# Side-chain swaps in a minibinder against thioredoxin-2

The target is thioredoxin-2 from Rhagoletis.

Target sequence: MVYIIQNKEDLDEKIEEANASGLLVVIDFFANWCGPCKIISPKLEELAAHYSDKAVVLKVNVDDCEEIALEYNVTSMPTFVFIKGKHIIDVFVGGNSEKLVKNMEKYVGEPVPVENMPEIAEAEQAVEEDHPALD

Starting binder: SDAAELRELQARLARLQRAYAAAGDKSPELKFMIDETQFQIRLVKLRMELKRRERNGGPDAPNQ

Modelled complex:
Amino acid sequence: MVYIIQNKEDLDEKIEEANASGLLVVIDFFANWCGPCKIISPKLEELAAHYSDKAVVLKVNVDDCEEIALEYNVTSMPTFVFIKGKHIIDVFVGGNSEKLVKNMEKYVGEPVPVENMPEIAEAEQAVEEDHPALD
Amino acid sequence: SDAAELRELQARLARLQRAYAAAGDKSPELKFMIDETQFQIRLVKLRMELKRRERNGGPDAPNQ
């Protein structure tokens, strides 16, 4: 169903397990003081049950896991991060349940990214090089 | 800079807190904005602390 992440190691393990099984990972960053988070939560539970053979839904309480929130650059709630093949394939901010449904349906059908897709390290920023030049 | 971001967030928090008090401490929208701003402040402080620890190699305080 929906799993509440306890710490960074726990998150990394859950992503690794899902990737090994070819599943979509959806991370819901939430807070107990976030009204919109509470409103969308029942829909997320419904989607998690509906797609249980194709997706893993993880929840991160930003107050309990501030270092994870910092790493993912999450400052507004709710934020949904979609991961496939260890790559962030989309980030969706806000409690729009209809968009959540559409994105979930779309991304459970997406193939695991290969070669031409950004990796999770994409959030690292383009530090040095473009593709073509060694310069 | 992190310090400039922190000062800006702290100023925003103060403004939101004054507005919340003026609304009788009853606006759910302002309360949410306050809570979110406080969270953002905690994140900036955490980022600053982690950078400080990397620069100093931890809580070592050599006193020569």
């Amino acid at each position: 169903m929906v799993y509440i992440i306890q710490n960074k190691e726990d998150l990394d393990e859950k992503i690794e397990e899902a990737n090994a099984s070819g599943l979509l990972v959806v991370i819901d960053f939430f807070a107990n003081w976030c009204g919109p988070c509470k409103i969308i939560s029942p829909k997320l539970e419904e989607l998690a049950a509906h797609y249980s053979d194709k997706a893993v839904v993880l929840k991160v309480n930003v107050d309990d896991c501030e270092e994870i929130a910092l790493e993912y650059n999450v400052t507004s709630m709710p934020t949904f991060v979609f991961i496939k093949g260890k790559h962030i394939i989309d980030v969706f901010v806000g409690g729009n349940s209809e968009k959540l449904v559409k994105n979930m349906e779309k991304y459970v059908g997406e193939p695991v990214p290969v070669e031409n897709m950004p990796e999770i390290a994409e959030a690292e920023q383009a530090v040095e090089e473009d593709h073509p030049a060694l310069d | 800079s992190d310090a400039a971001e922190l000062r800006e967030l702290q100023a925003r928090l103060a403004r939101l807190q004054r507005a919340y008090a003026a609304a009788g401490d009853k606006s759910p929208e302002l309360k949410f904005m306050i809570d979110e701003t406080q969270f953002q402040i905690r994140l900036v402080k955490l980022r600053m602390e982690l950078k400080r620890r990397e620069r100093n190699g931890g809580p070592d305080a050599p006193n020569q």

Nothing here is measured in an assay: all structures and effects on binding are a model's predictions.

## 1. L46Q

Binder L46, in helix 2, rests against target E66, E67 and L70. With glutamine here, the design scores below the starting binder, which remains the reference. Q46 only grazes E66, suggesting that a polar amide cannot replace leucine's nonpolar packing along this target helix.

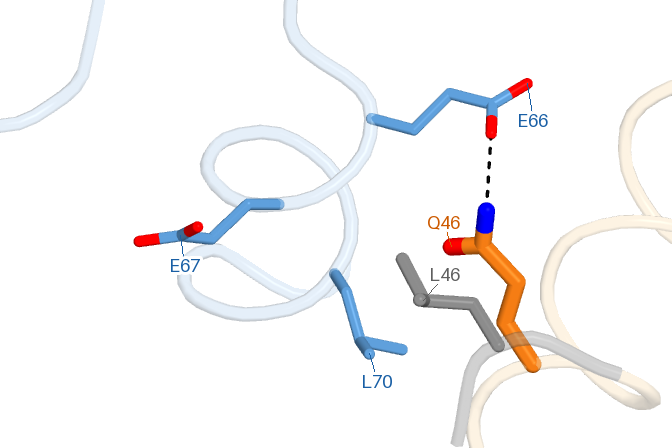
L46Q beside target E66, E67 and L70, with the old side chain gray, the new one orange and target residues blue. These views use one predicted model apiece and draw its polar contacts as dashes; the discussion ignores those that don't recur across predictions.

## 2. Q40K

Binder Q40 touches target T75 and hydrogen-bonds to its backbone. The modelled interaction gets weaker with lysine. K40 still touches T75 but loses the bond, and binder L43 loses contact with target A69. A longer, positively charged side chain may suit this loop less well than a neutral amide.

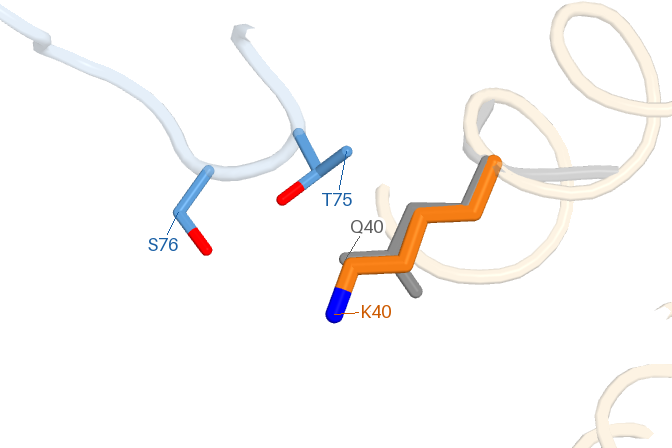
Q40K near target T75 and S76, with the old binder laid onto the new pose.

## 3. E36M and F39W

Binder E36 contacts target W33 and S76 and hydrogen-bonds to the M77 backbone, while binder F39 sits among target W33, V62, T75 and M77. With both swaps, the design is predicted to bind more tightly and becomes the reference.

M36 keeps W33 and S76, trading the hydrogen bond for packing against M77. W39 retains phenylalanine's partners, adds target A69 and V74, and hydrogen-bonds to the V62 backbone. Binder L43 also gains target L70. Fuller nonpolar coverage and the indole's NH donor plausibly help, though neither swap can be credited alone.

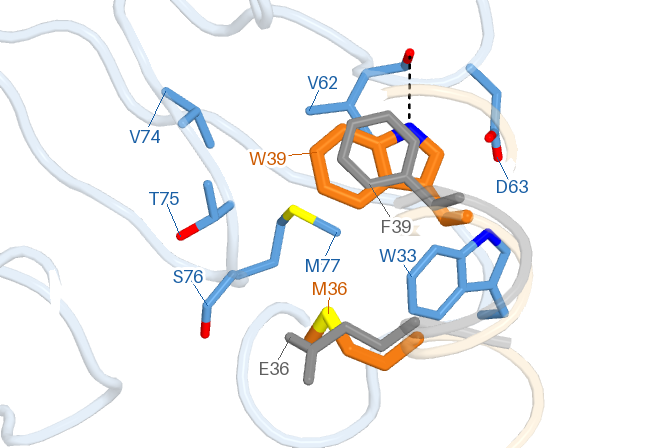
E36M and F39W among target W33, V62, D63, V74, T75, S76 and M77.

## 4. L43K

Lysine replaces binder L43, which lies against target E66 and L70. The result is inferior by the score. K43 touches target L70 and V74 without pairing with E66, and binder W39 loses its bond to target V62. A long, charged side chain here may unsettle the neighbouring tryptophan.

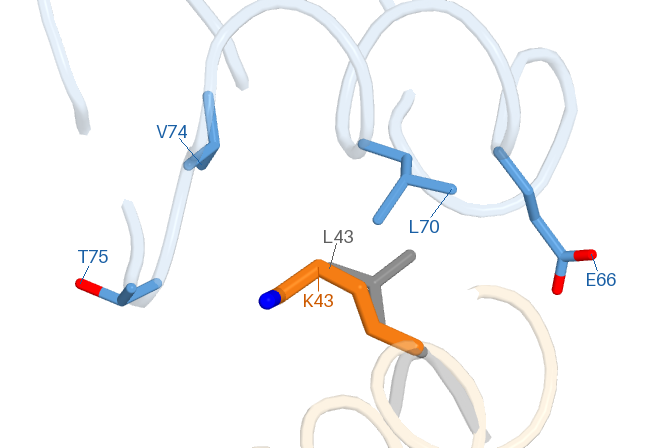
L43K with target E66, L70, V74 and T75.

## 5. R42W

Binder R42 forms salt bridges with target D63 and E66. Swapping in tryptophan makes the modelled interaction much weaker. W42 touches and hydrogen-bonds to E66, but the bridges disappear. Binder W39 also loses its bond to target V62, and binder L43 its contact with E66. A bulky neutral ring seems a poor substitute for positive charge at this acidic patch.

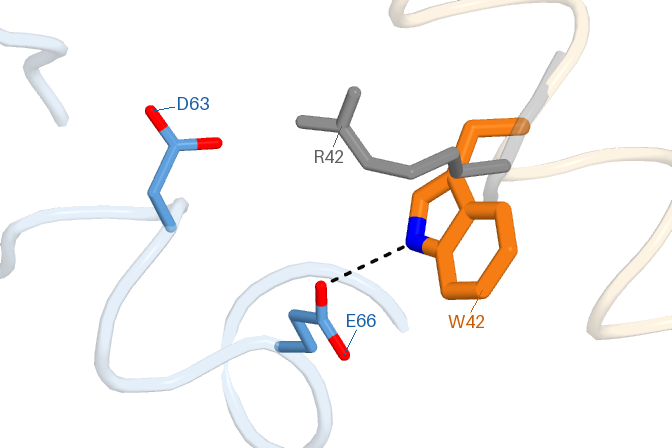
R42W beside target D63 and E66.

## 6. W39L and R42E

Binder W39 fills the site lined by target W33, V62, A69, V74, T75 and M77, and binder R42 pairs with target D63 and E66. This double swap scores far below the reference. The model cannot place the binder reliably, so its new contacts are unknown. Leucine may underfill the site and glutamate may repel the acidic patch, but their effects cannot be separated.

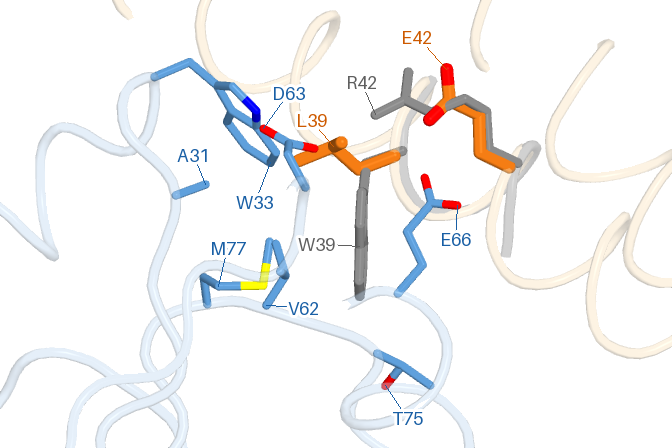
W39L and R42E laid onto the earlier design's pose, near target A31, W33, V62, D63, E66, T75 and M77.

## 7. F32M

The ring of binder F32 covers target W33, C34 and P36. With methionine, the design is predicted to bind more weakly. M32 keeps W33 and P36 but loses C34, perhaps because a flexible chain covers this surface less fully than a flat ring.

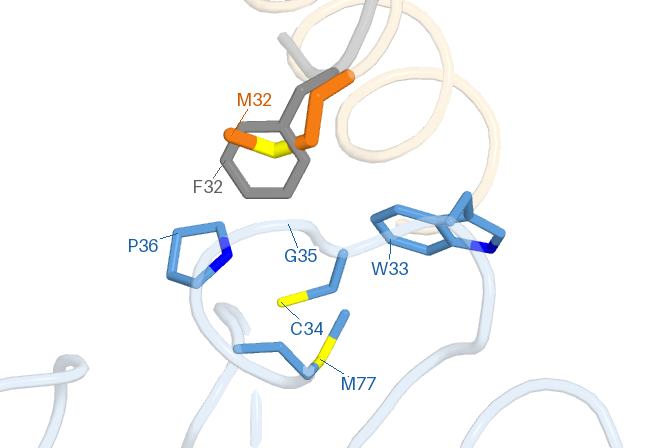
F32M against target W33, C34, G35, P36 and M77.

## 8. R42Y

Tyrosine takes the place of binder R42, the salt-bridge partner of target D63 and E66. The design scores below the reference. Y42 contacts and hydrogen-bonds to E66, while binder W39's bond to target V62 and binder L43's contact with E66 are again lost. As with tryptophan, a neutral hydrogen bond apparently cannot make up for the charge pairing.

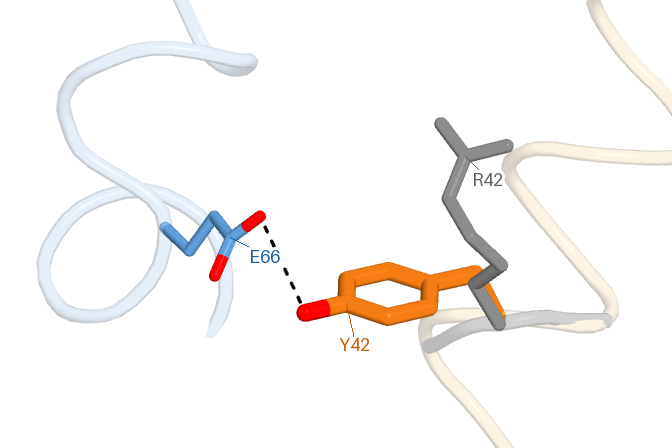
R42Y beside target E66, with the old binder laid onto the new pose.

## 9. F32E

This swap puts glutamate where binder F32 meets target W33, C34 and P36. The modelled interaction gets weaker. E32 keeps C34 and gains a hydrogen bond to the target G35 backbone, which probably does not repay the lost packing against W33 and P36.

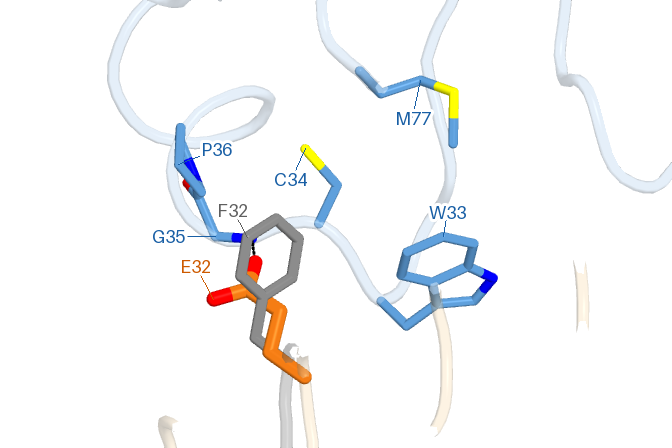
F32E near target W33, C34, G35, P36 and M77.

## 10. L43I

Binder L43, in contact with target E66 and L70, becomes isoleucine. The design is superior by the score and becomes the reference, carrying E36M, F39W and L43I. I43 retains only E66, so the contacts do not explain the gain.

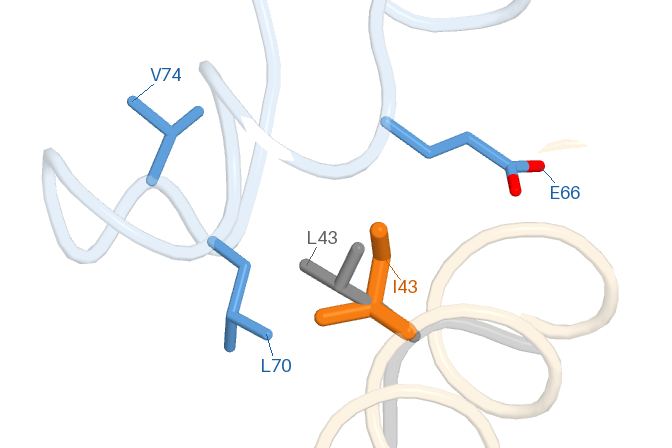
L43I with target E66, L70 and V74.

## 11. R47K

Binder R47 leans on target L70. With lysine, the design scores about level with the reference, and the swap is not kept. K47 also touches L70, suggesting that either long, basic side chain can supply this contact.

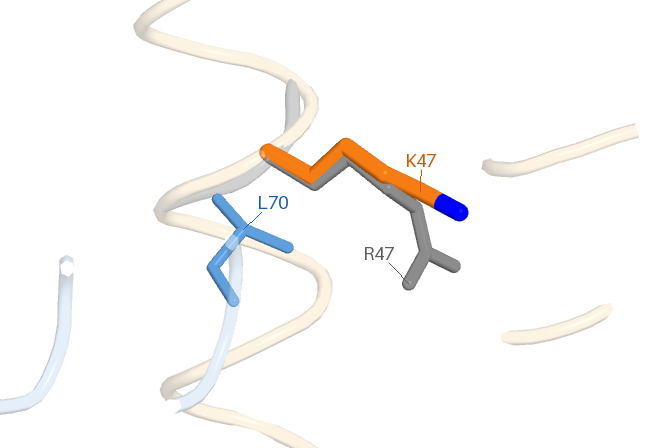
R47K beside target L70.

## 12. R47K and L50R

Binder R47 contacts target L70, while binder L50 only brushes target E67 and L70. Swapping both leaves predicted binding essentially unchanged, and the reference stands. K47 and R50 both rest against L70, so closer contact from position 50 appears to add little in this pairing.

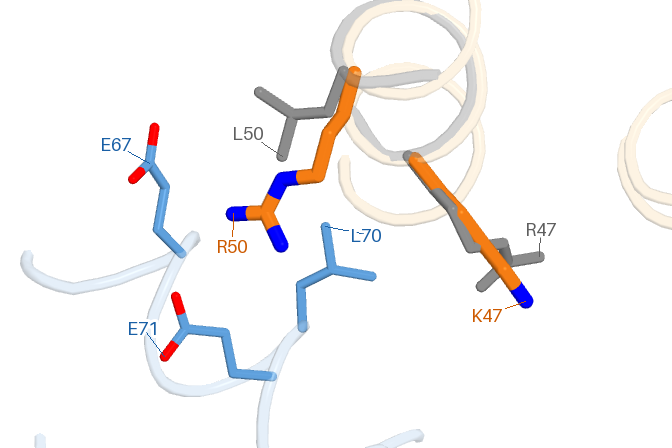
R47K and L50R near target E67, L70 and E71.

## 13. F32I and D35N

Binder F32 spans target W33, C34 and P36, and binder D35 also touches W33. Together, these swaps are inferior by the score. N35 preserves the W33 contact, whereas I32 merely skims target W33 and G35. Lost ring packing is a likely cause, though this design does not isolate it.

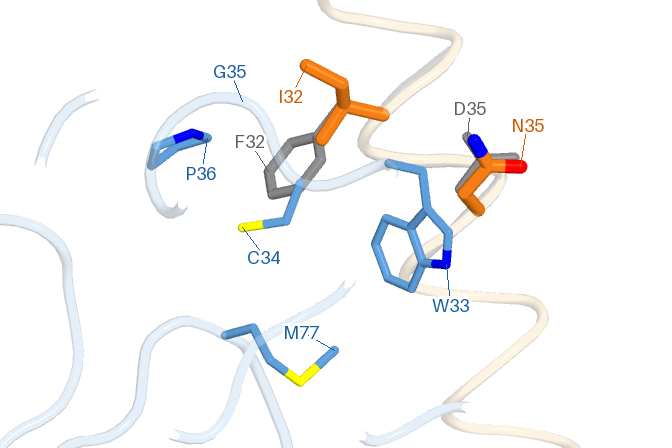
F32I and D35N with target W33, C34, G35, P36 and M77.

## 14. L46N and L50V

Binder L46 lies along target E66, E67 and L70, with binder L50 just reaching the latter two. The doubly swapped design is predicted to bind far more weakly. N46 hydrogen-bonds to E66 but gives up leucine's packing, and V50 only grazes L70. This echoes L46Q and suggests a preference for a nonpolar residue at 46, although L50V may contribute.

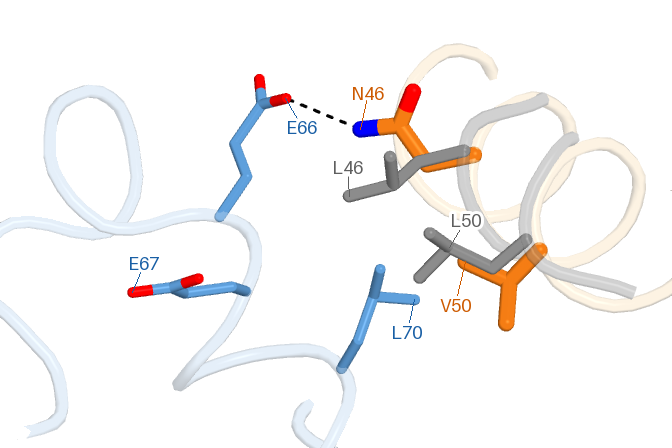
L46N and L50V beside target E66, E67 and L70.

## 15. Q40R

In the reference, binder Q40 hydrogen-bonds to the target T75 backbone. Arginine here scores below glutamine. R40 keeps the bond and adds packing against T75, so the contacts do not account for the drop. As with lysine, extra length or positive charge may be unfavorable.

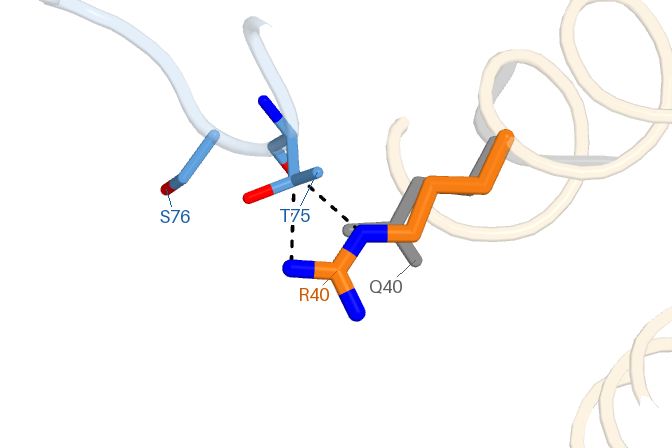
Q40R near target T75 and S76.

## 16. F32W

Tryptophan enlarges the ring that binder F32 sets against target W33, C34 and P36. The modelled interaction gets much weaker. W32 keeps only P36. Farther along the helix, binder L46 loses target E66 and E67, while binder I43 gains target L70. The larger ring may fit poorly enough to shift the helix.

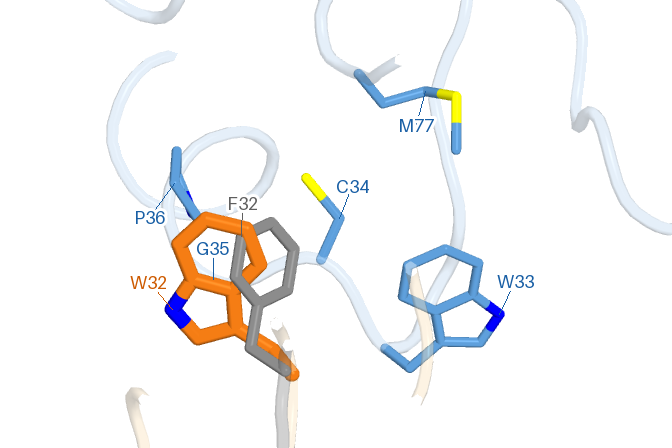
F32W against target W33, C34, G35, P36 and M77.

## 17. F32I

Isoleucine alone now replaces binder F32 over target W33, C34 and P36. The design scores far below the reference. I32 makes only glancing contact with target W33 and G35, probably because its short, branched shape lacks the ring's reach. The drop is larger than in design 13, hinting that D35N softens the loss there, though the contacts do not show how.

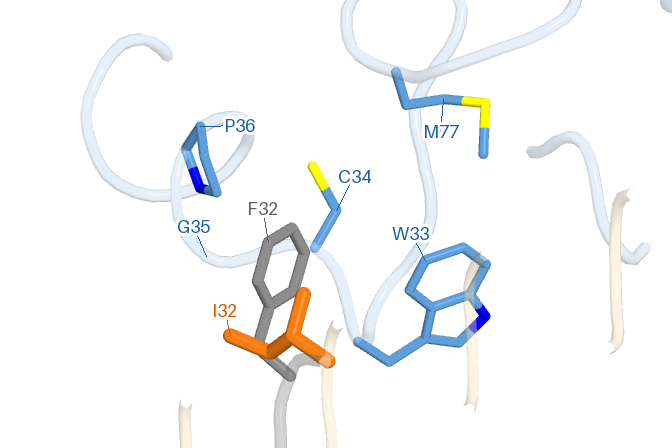
F32I with target W33, C34, G35, P36 and M77.

## The best design

Design 10, carrying E36M, F39W and L43I, is the best overall. It scores above the starting binder, and its interface is predicted with confidence.

Final binder: SDAAELRELQARLARLQRAYAAAGDKSPELKFMIDMTQWQIRIVKLRMELKRRERNGGPDAPNQ

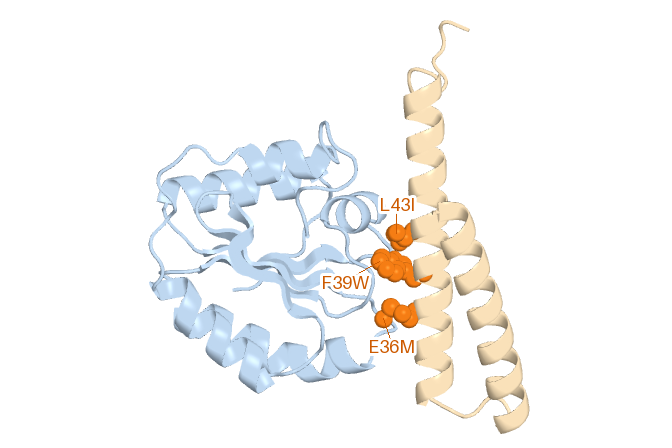
The final complex, with the target pale blue, the binder pale orange and the side chains changed by E36M, F39W and L43I as orange spheres.

## What this target wants from a binder

The predictions favor an interface carried by binder helix 2. At position 32, phenylalanine suits target W33, C34 and P36 better than the flexible, acidic, branched or larger replacements tried. Binder M36 and W39, favored as a pair, cover the surface around target W33 and M77, with the indole also bonding to the target V62 backbone.

Among polar contacts, the model prefers neutral glutamine at binder position 40 for the target T75 backbone, and arginine at 42 for target D63 and E66. Along the target helix bearing E66 and L70, it favors nonpolar binder residues I43 and L46. Binder positions 47 and 50 tolerate the basic swaps tried, without gain.

The predictions argue against positive charge at binder positions 40 or 43, aromatic rings at 42, polar amides at 46, and a smaller residue at 39 combined with an acid at 42. At 32, 42 and 46, designs that gain a hydrogen bond while giving up packing or salt bridges are all predicted to bind more weakly.